# Mutations in a nanobody directed at a DUF6678 family protein

The target is a bacterial DUF6678 family protein.

Target sequence: METLTLRRYQTDILRNSWICIIFCDPKQNMADLVSRNKARKISNQRNLVALANDTKWKEFFSETKQQGIWLEFKFIDVAEPTKSTQSWVPTGYYIESMEFAPELFVFIEWVRSDDKTLLEIAERIGLVFLSSDKKVTVYGYK

Starting nanobody sequence, numbered consecutively along the chain: EVQLVESGGGVVQPGGSLRLSCVASRILVSEHLMAWYRQTPGNQRDWLATIRSDGRTGYADSVKGRFTVSRDNAKNTVYLQMNSLRPEDTALYYCRDRSTGYWGQGTLVTVSS

Predicted starting complex, target first:
């Protein structure tokens, strides 16, 4: 597309400016900020304590994906957890699936599995978890 | 103590097939999350396939379409059917009960012309 005739400035001083303009999207940053504020309000109303951050969740989902783990997701603004699924995919700071609408990591109240491998991963990363006879639950909030 | 005994490994030519077996004791494979892994020298054990108590299965991308996990509850045995084998499938193959964390001793598969 010739929309970017300004991008065709060869060797001009503004080339770095155009790279920043293309990669810096203030509408996306504002939408994320609004969503994060919503999560903070909900967690405060429910007297929940945040126990995980985006970095820990990103590392957690990278490792759990490599192990093929089925997860149930509970979100702080949804009453019922999702059905257990393997179709989840982390993208940036969102979790996506064919089983539920995409959500920011900051909305994850907990994830749960009958796969005890989840415990090994959560312990290594330093996430808060509880283990029962049949399930391991890893908390974003408690 | 859970015991998992793998068998069925051997030497096969590229493009060939093998079926691995994992016989379990002290657990019921119908009630546990059972998985197959493999390990090449100098590397960590890689997850390959899982079969859940409800019968749903999952596969690593590297083997999807070529490997099939199944089970026979009456024999308390989990299987890995391996088709279209390649030299890079050469590894020590392990059965794991992911509900308890126990591993089998492994069975060697060599794919070589």
């Amino acid at each position: 597309m010739e929309t970017l005739t300004l991008r065709r400035y060869q060797t001009d001083i503004l080339r770095n400016s155009w790279i920043c303009i293309i990669f810096c999207d203030p509408k996306q940053n504002m939408a994320d900020l609004v969503s994060r504020n919503k999560a903070r309000k909900i967690s405060n109303q429910r007297n929940l304590v945040a126990l995980a951050n985006d970095t820990k969740w990103k590392e957690f989902f990278s490792e759990t994906k490599q192990q093929g783990i089925w997860l149930e997701f509970k979100f702080i603004d949804v009453a019922e957890p999702t059905k257990s699924t393997q179709s989840w995919v982390p993208t940036g700071y969102y979790i996506e699936s064919m089983e539920f609408a995409p959500e920011l990591f900051v909305f994850i109240e907990w994830v749960r599995s009958d796969d005890k491998t989840l415990l090994e991963i959560a312990e290594r990363i330093g996430l808060v978890f509880l283990s029962s006879d049949k399930k391991v639950t890893v908390y974003g909030y408690k | 103590e859970v015991q998992l005994v793998e068998s069925g490994g051997g030497v096969v030519q590229p493009g060939g097939s093998l079926r691995l077996s994992c016989v379990a004791s002290r657990i019921l494979v119908s009630e546990h999350l059972m998985a197959w892994y493999r390990q090449t020298p100098g590397n960590q054990r890689d997850w390959l396939a899982t079969i859940r108590s409800d019968g749903r299965t999952g596969y690593a991308d590297s083997v999807k379409g070529r490997f099939t996990v199944s089970r026979d509850n009456a024999k308390n045995t989990v299987y890995l059917q391996m088709n279209s084998l390649r030299p890079e499938d050469t590894a020590l193959y392990y059965c794991r009960d992911r509900s308890t964390g126990y591993w089998g001793q492994g069975t060697l598969v060599t794919v070589s012309s």

All structures and binding outcomes here are computed predictions, not measurements.

## Leu33 to Lys, Arg56 to Glu and Arg98 to Gln

The binder's Leu33 (CDR1) rests against target Asp115, and its Arg56 (CDR2) lies on target Trp70 and hydrogen-bonds to the Ser84 backbone. Arg98 (CDR3) forms a salt bridge with target Asp115 and hydrogen bonds with Thr117 and the backbones of Gln67 and Lys116.

With Lys33, Glu56 and Gln98 introduced, predicted affinity falls sharply. The variant cannot be placed reliably on the target. Losing the charge at 98 is a plausible cause, although the mutations are not separated.

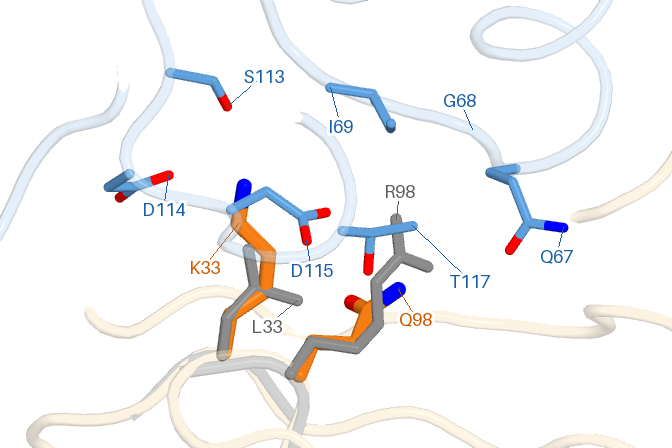
Arg98 to Gln and Leu33 to Lys, overlaid on the parent pose near target Gln67, Asp114 and Asp115, with old side chains gray, new ones orange and target residues blue. Dashes in these pictures mark polar contacts in a single prediction; some don't hold up in repeat predictions, and the text doesn't count them.

## Leu33 to Ile, Thr57 to Ser and Arg96 to Val

Leu33 contacts target Asp115, Thr57 (CDR2) grazes target Trp70, and Arg96 (CDR3) forms a salt bridge with the target's helical Glu120.

When these mutations are evaluated, the variant is predicted to bind more loosely than the parent sequence. Its pose is uncertain. Valine cannot pair with Glu120, which may matter more than the two conservative substitutions.

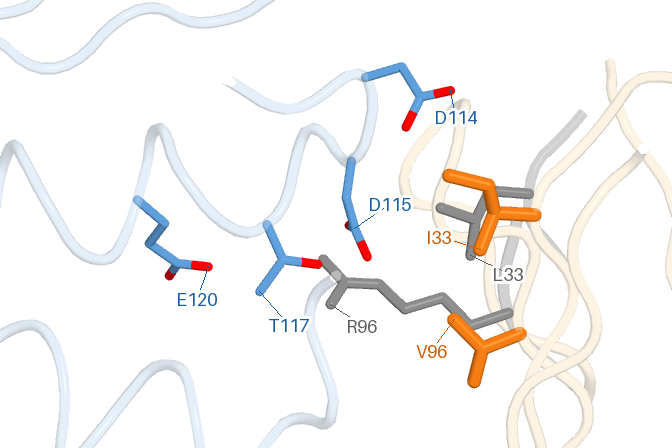
Leu33 to Ile and Arg96 to Val beside target Asp114, Asp115, Thr117 and Glu120.

## Arg56 to Phe, Arg96 to Lys and Arg98 to Lys

These binder arginines engage target Trp70 and Ser84, Glu120, and the region around Asp115, respectively.

There is reason to expect that replacing them makes binding neither stronger nor weaker. Lys98 retains the salt bridge and backbone hydrogen bonds, losing only the bond to Thr117, so lysine appears to be an adequate substitute. Lys96 only brushes Thr117 and Glu120, and Phe56 makes no lasting contact. Binder Leu33 gains contact with target Asp114 as binder Arg52 loses its salt bridge there. The parent sequence is retained.

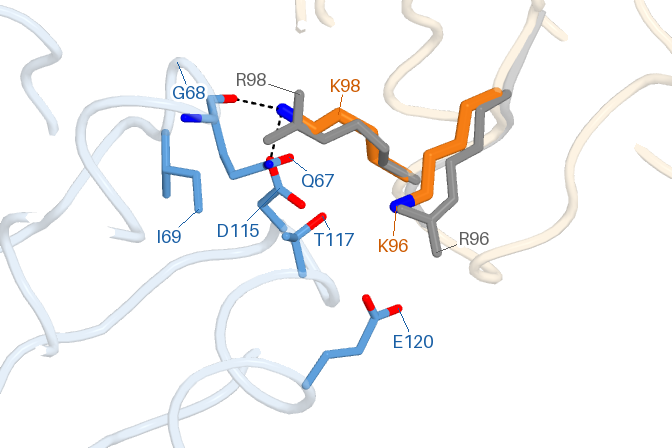
Arg98 to Lys and Arg96 to Lys near target Gln67, Asp115, Thr117 and Glu120.

## Arg56 to Thr, Gly58 to Asp and Arg98 to Phe

Arg56 lies on target Trp70, Gly58 (CDR2) lightly touches target Trp70 and Gln86, and Arg98 pairs with target Asp115.

The modelled effect of this set is a large drop in affinity. No dependable complex emerges. Phenylalanine offers neither a charge nor side-chain hydrogen bonds, so it probably suits this polar site poorly, though the CDR2 mutations may contribute.

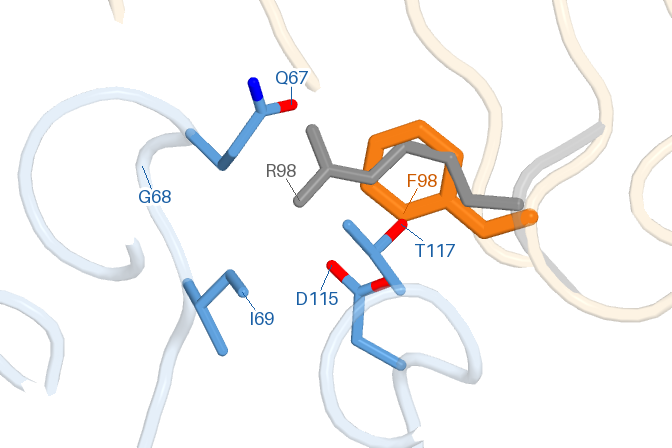
Arg98 to Phe, overlaid on the parent pose near target Gln67, Asp115 and Thr117.

## Arg98 to Asp

This mutation alone replaces the binder residue that links target Gln67, Asp115, Lys116 and Thr117.

With Asp98 introduced, computed affinity falls steeply. The binding mode becomes uncertain. Position 98 is isolated here, and the likely explanation is that a short, negative side chain both forfeits the salt bridge and repels Asp115.

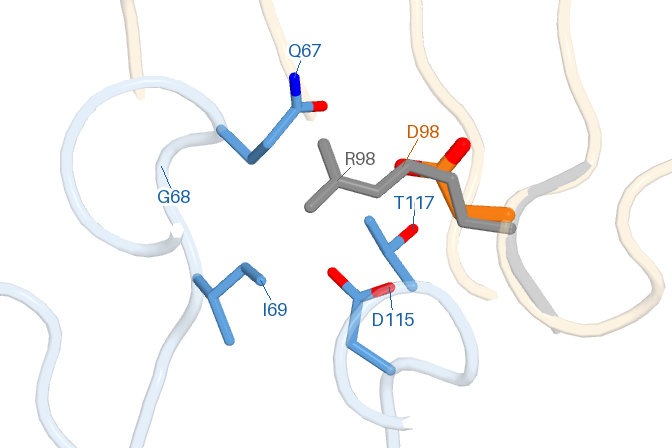
Arg98 to Asp, overlaid on the parent pose near target Gln67, Asp115 and Thr117.

## Arg56 to Tyr, Arg96 to Ala and Arg98 to Asn

Arg56 contacts target Trp70 and Ser84, while Arg96 and Arg98 pair with target Glu120 and Asp115.

This combination yields a much looser predicted binder than the parent sequence. It has no well-defined pose. Neither alanine nor asparagine can form a salt bridge, which probably leaves the target's acidic patch without partners.

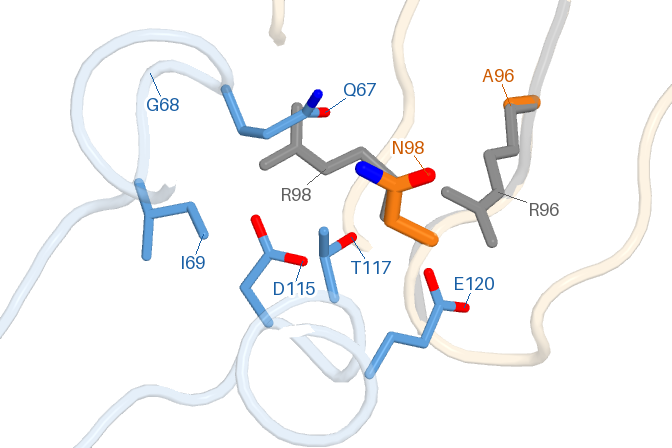
Arg98 to Asn and Arg96 to Ala, overlaid on the parent pose near target Asp115, Thr117 and Glu120.

## Arg52 to Ile, Arg56 to Asp and Arg98 to Lys

Arg52 (CDR2) lies against target Trp70 and forms a salt bridge with target Asp114. Arg56 also contacts Trp70, and Arg98 pairs with target Asp115.

These mutations are expected to make binding stronger, and the variant becomes the parent sequence. Ile52 keeps the Trp70 contact without the salt bridge, Asp56 skims that ring, and Lys98 preserves the interactions with Gln67, Asp115 and Lys116. Binder Leu33 adds contact with target Asp114, and binder Arg96 a hydrogen bond to target Thr117. A compact hydrophobic residue may suit the tryptophan better than arginine, but no single mutation can be credited.

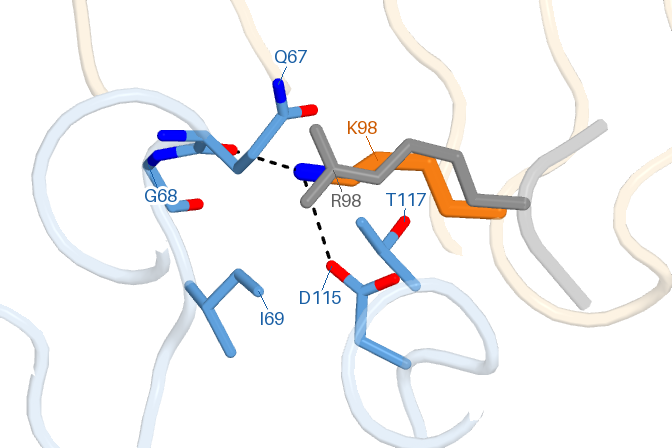
Arg98 to Lys beside target Gln67, Asp115 and Thr117.

## Gly58 to Lys, Arg96 to Pro and Lys98 to Arg

Gly58 sits at the edge of target Trp70 and Gln86, Arg96 bonds to target Thr117 and Glu120, and Lys98 pairs with target Asp115.

In the prediction, this set lowers affinity greatly. The variant lacks a credible placement. Because the starting design accommodates Arg98, suspicion falls on the other mutations: proline removes a salt bridge and may distort the base of CDR3, while Lys58 may crowd Trp70.

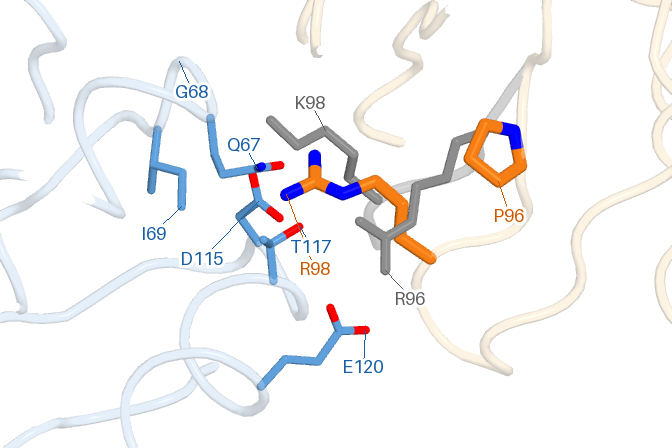
Lys98 to Arg and Arg96 to Pro, overlaid on the parent pose near target Asp115, Thr117 and Glu120.

## Leu33 to Ile, Asp56 to Ser and Arg96 to Phe

Leu33 contacts target Asp114 and Asp115, Asp56 grazes target Trp70, and Arg96 bonds to target Thr117 and Glu120.

With these mutations introduced, modelled affinity falls. Ile33 keeps the leucine's contacts, Ser56 settles against Trp70, and the binder's framework Trp47 gains contact with target Gln66. Phe96 leans on Thr117 but forms neither of the arginine's bonds, suggesting that added packing does not make up for them.

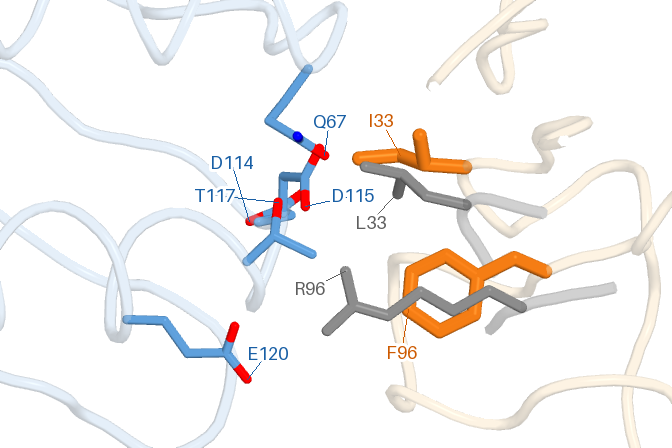
Leu33 to Ile and Arg96 to Phe near target Asp114, Asp115, Thr117 and Glu120.

## Leu33 to Lys, Gly58 to Tyr and Ser99 to Tyr

Leu33 rests on target Asp114 and Asp115. Gly58 has marginal contact with target Trp70 and Gln86, as does Ser99 (CDR3) with target Asp114 and Lys116.

The resulting variant is predicted to bind far more loosely than the parent sequence. Its position on the target is unresolved. Tyrosines may be too bulky at these sites, and although lysine might seem suited to the aspartates, both variants containing Lys33 fare poorly.

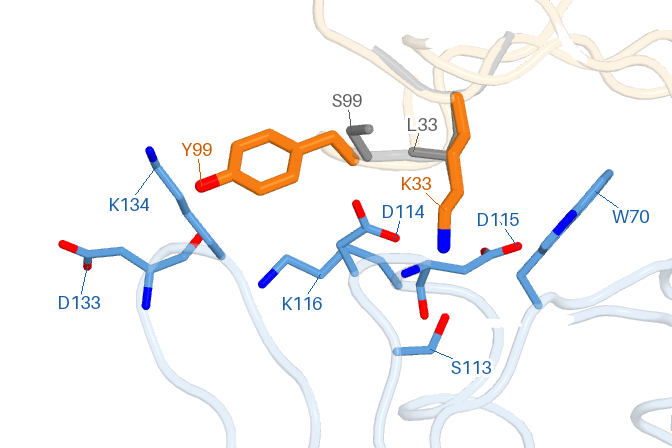
Leu33 to Lys and Ser99 to Tyr, overlaid on the parent pose near target Asp114, Asp115 and Lys116.

## Thr57 to Ile

The binder's Thr57 makes only glancing contact with target Trp70 and Gln86.

Isoleucine here is expected to leave binding about as strong as before. It still only brushes Trp70, so the added hydrophobic surface probably goes unused. The mutation is not carried forward at this step.

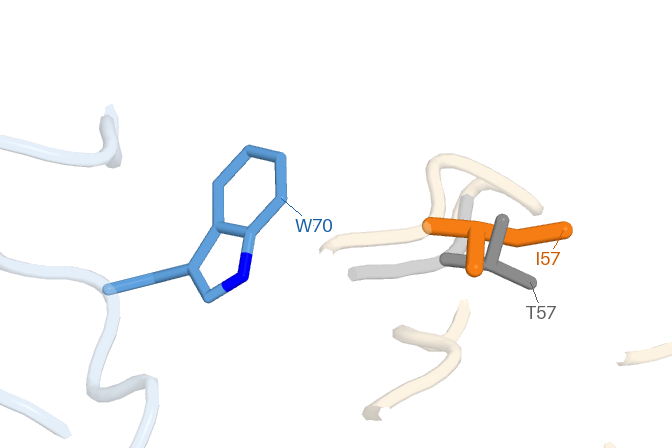
Thr57 to Ile beside target Trp70.

## Asp56 to Leu

The binder's Asp56 lightly touches target Trp70.

The computed effect of leucine is to lower affinity. Like Phe56 earlier, Leu56 makes no stable contact with the target, so hydrophobicity at this position does not ensure packing against the ring. The loss of so faint a contact does not fully explain the decline.

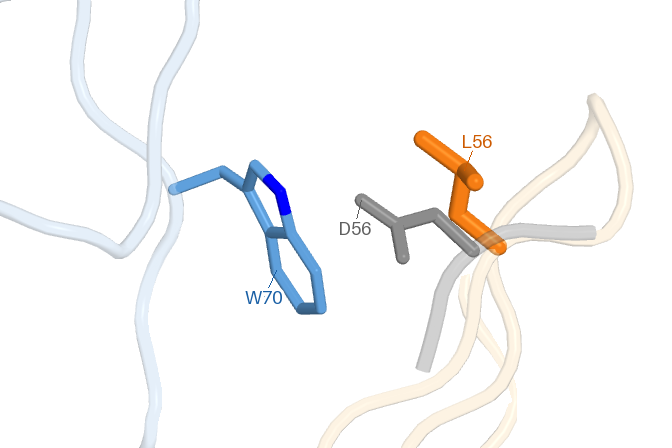
Asp56 to Leu beside target Trp70.

## Gly101 to Met

The binder's Gly101, in CDR3, has no persistent contact with the target.

With Met101 introduced, predicted affinity rises, and this variant becomes the parent sequence. Methionine lies against Lys116 and Glu120 on a target helix. Its flexible side chain probably covers the nonpolar stems of these charged residues, extending the interface where glycine offered nothing.

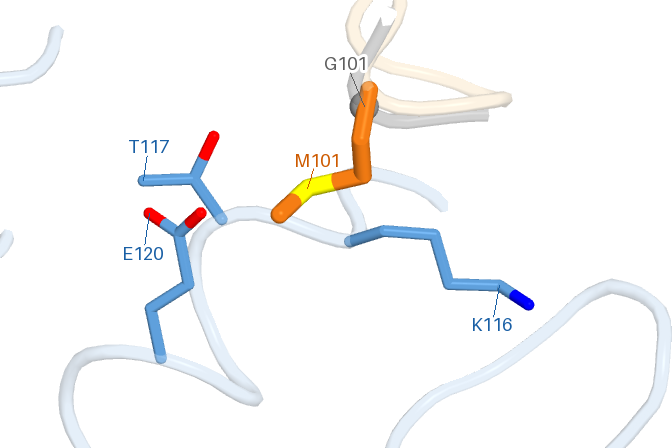
Gly101 to Met beside target Lys116, Thr117 and Glu120.

## Gly58 to Ala

The binder's Gly58 only just reaches target Trp70 and Gln86.

The alanine variant is predicted to bind about as tightly as the parent sequence, which is retained. The methyl group makes fuller contact with both residues, so it appears to fit but to add little by itself.

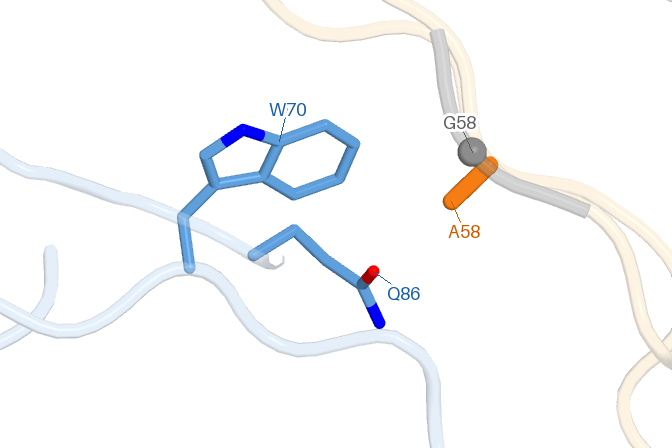
Gly58 to Ala beside target Trp70 and Gln86.

## Leu33 to Ile, Gly58 to Ala and Met101 to Gly

Leu33 contacts target Asp114 and Asp115, Gly58 grazes target Trp70 and Gln86, and Met101 covers target Lys116 and Glu120.

These mutations are expected to make binding much weaker. Ile33 keeps its contacts and Ala58 touches its neighbors only lightly, while Gly101 loses Glu120 and scarcely reaches Lys116. Given the isolated gain from methionine, its removal is the likeliest cause.

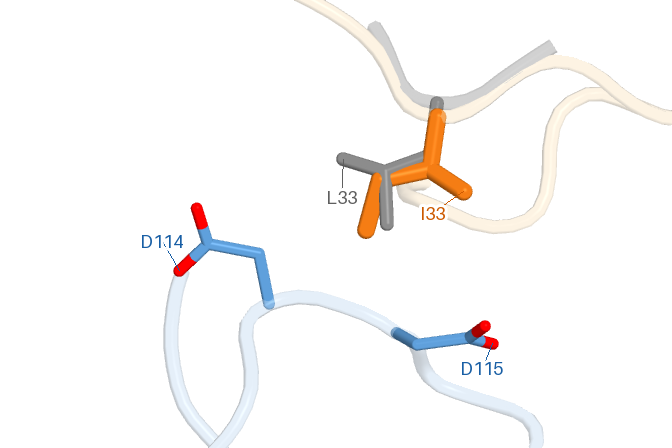
Leu33 to Ile beside target Asp114 and Asp115.

## Leu33 to Ile, Thr57 to Ile and Gly58 to Ala

Leu33 lies against target Asp114 and Asp115, while Thr57 and Gly58 both skim target Trp70 and Gln86.

Together these mutations raise predicted affinity, and all are carried into the parent sequence. Ile33 retains both aspartate contacts, Ile57 brushes Trp70, and Ala58 sits against Trp70 and Gln86. Binder Trp47 and Thr50 gain hydrogen bonds to the backbones of target Gln67 and Gly68, respectively. Ile57 and Ala58 were each neutral alone and Ile33 is never isolated, so the gain may reflect a joint adjustment in how the binder sits.

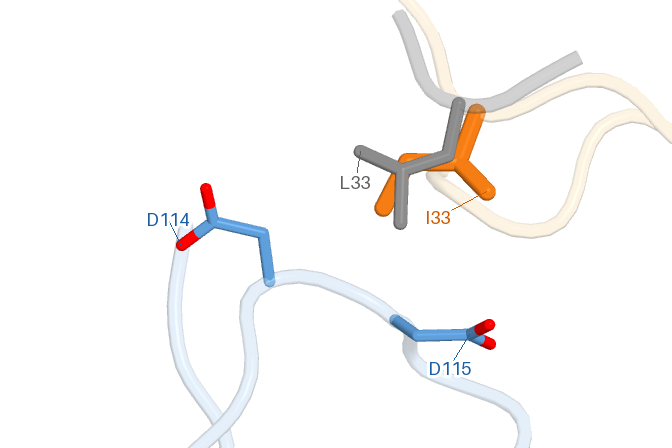
Leu33 to Ile next to target Asp114 and Asp115.

## Thr50 to Ile

The binder's Thr50 (CDR2) hydrogen-bonds to the backbone of target Gly68 and rests against target Trp70.

With Ile50 introduced, modelled affinity falls sharply. No reliable pose remains. Isoleucine lacks the hydroxyl and is larger, so it probably both removes the hydrogen bond and crowds the target loop.

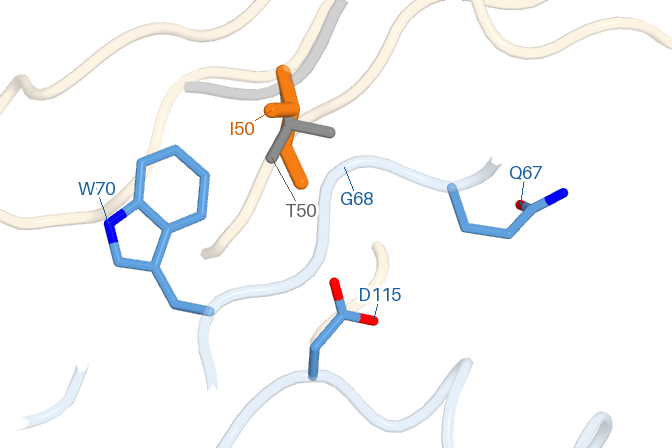
Thr50 to Ile, overlaid on the parent pose near target Gln67, Gly68 and Trp70.

## Final design and what the target favors

The best design carries Leu33 to Ile, Arg52 to Ile, Arg56 to Asp, Thr57 to Ile, Gly58 to Ala, Arg98 to Lys and Gly101 to Met. It is predicted to bind far more strongly than the starting nanobody, and its interface is modelled with confidence.

Final sequence: EVQLVESGGGVVQPGGSLRLSCVASRILVSEHIMAWYRQTPGNQRDWLATIISDGDIAYADSVKGRFTVSRDNAKNTVYLQMNSLRPEDTALYYCRDKSTMYWGQGTLVTVSS

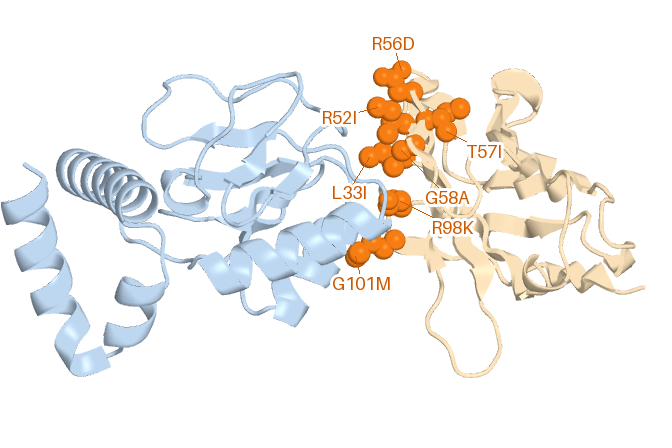
The final complex, with the target pale blue, the binder pale orange and side chains that differ from the start as orange spheres.

At the target's acidic patch, the predictions favor long, positive side chains: Lys or Arg at binder position 98 for Asp115, and Arg at 96 for Glu120, where Lys is tolerated in one combination. Met101 adds packing against target Lys116 and Glu120, and Leu or Ile at 33 suits target Asp114 and Asp115.

Around target Trp70, they favor compact binder residues: Thr50 with its hydroxyl directed to target Gly68, Ile52, Asp56, and Gly or Ala at 58. The binder's framework Tyr37 and Trp47, never mutated here, hydrogen-bond to target Gln67.

Single mutations argue against Asp98, Ile50 and Leu56. Combined mutations, less conclusively, argue against uncharged residues at 96 or 98, lysine at 33, and bulky or charged residues at 58.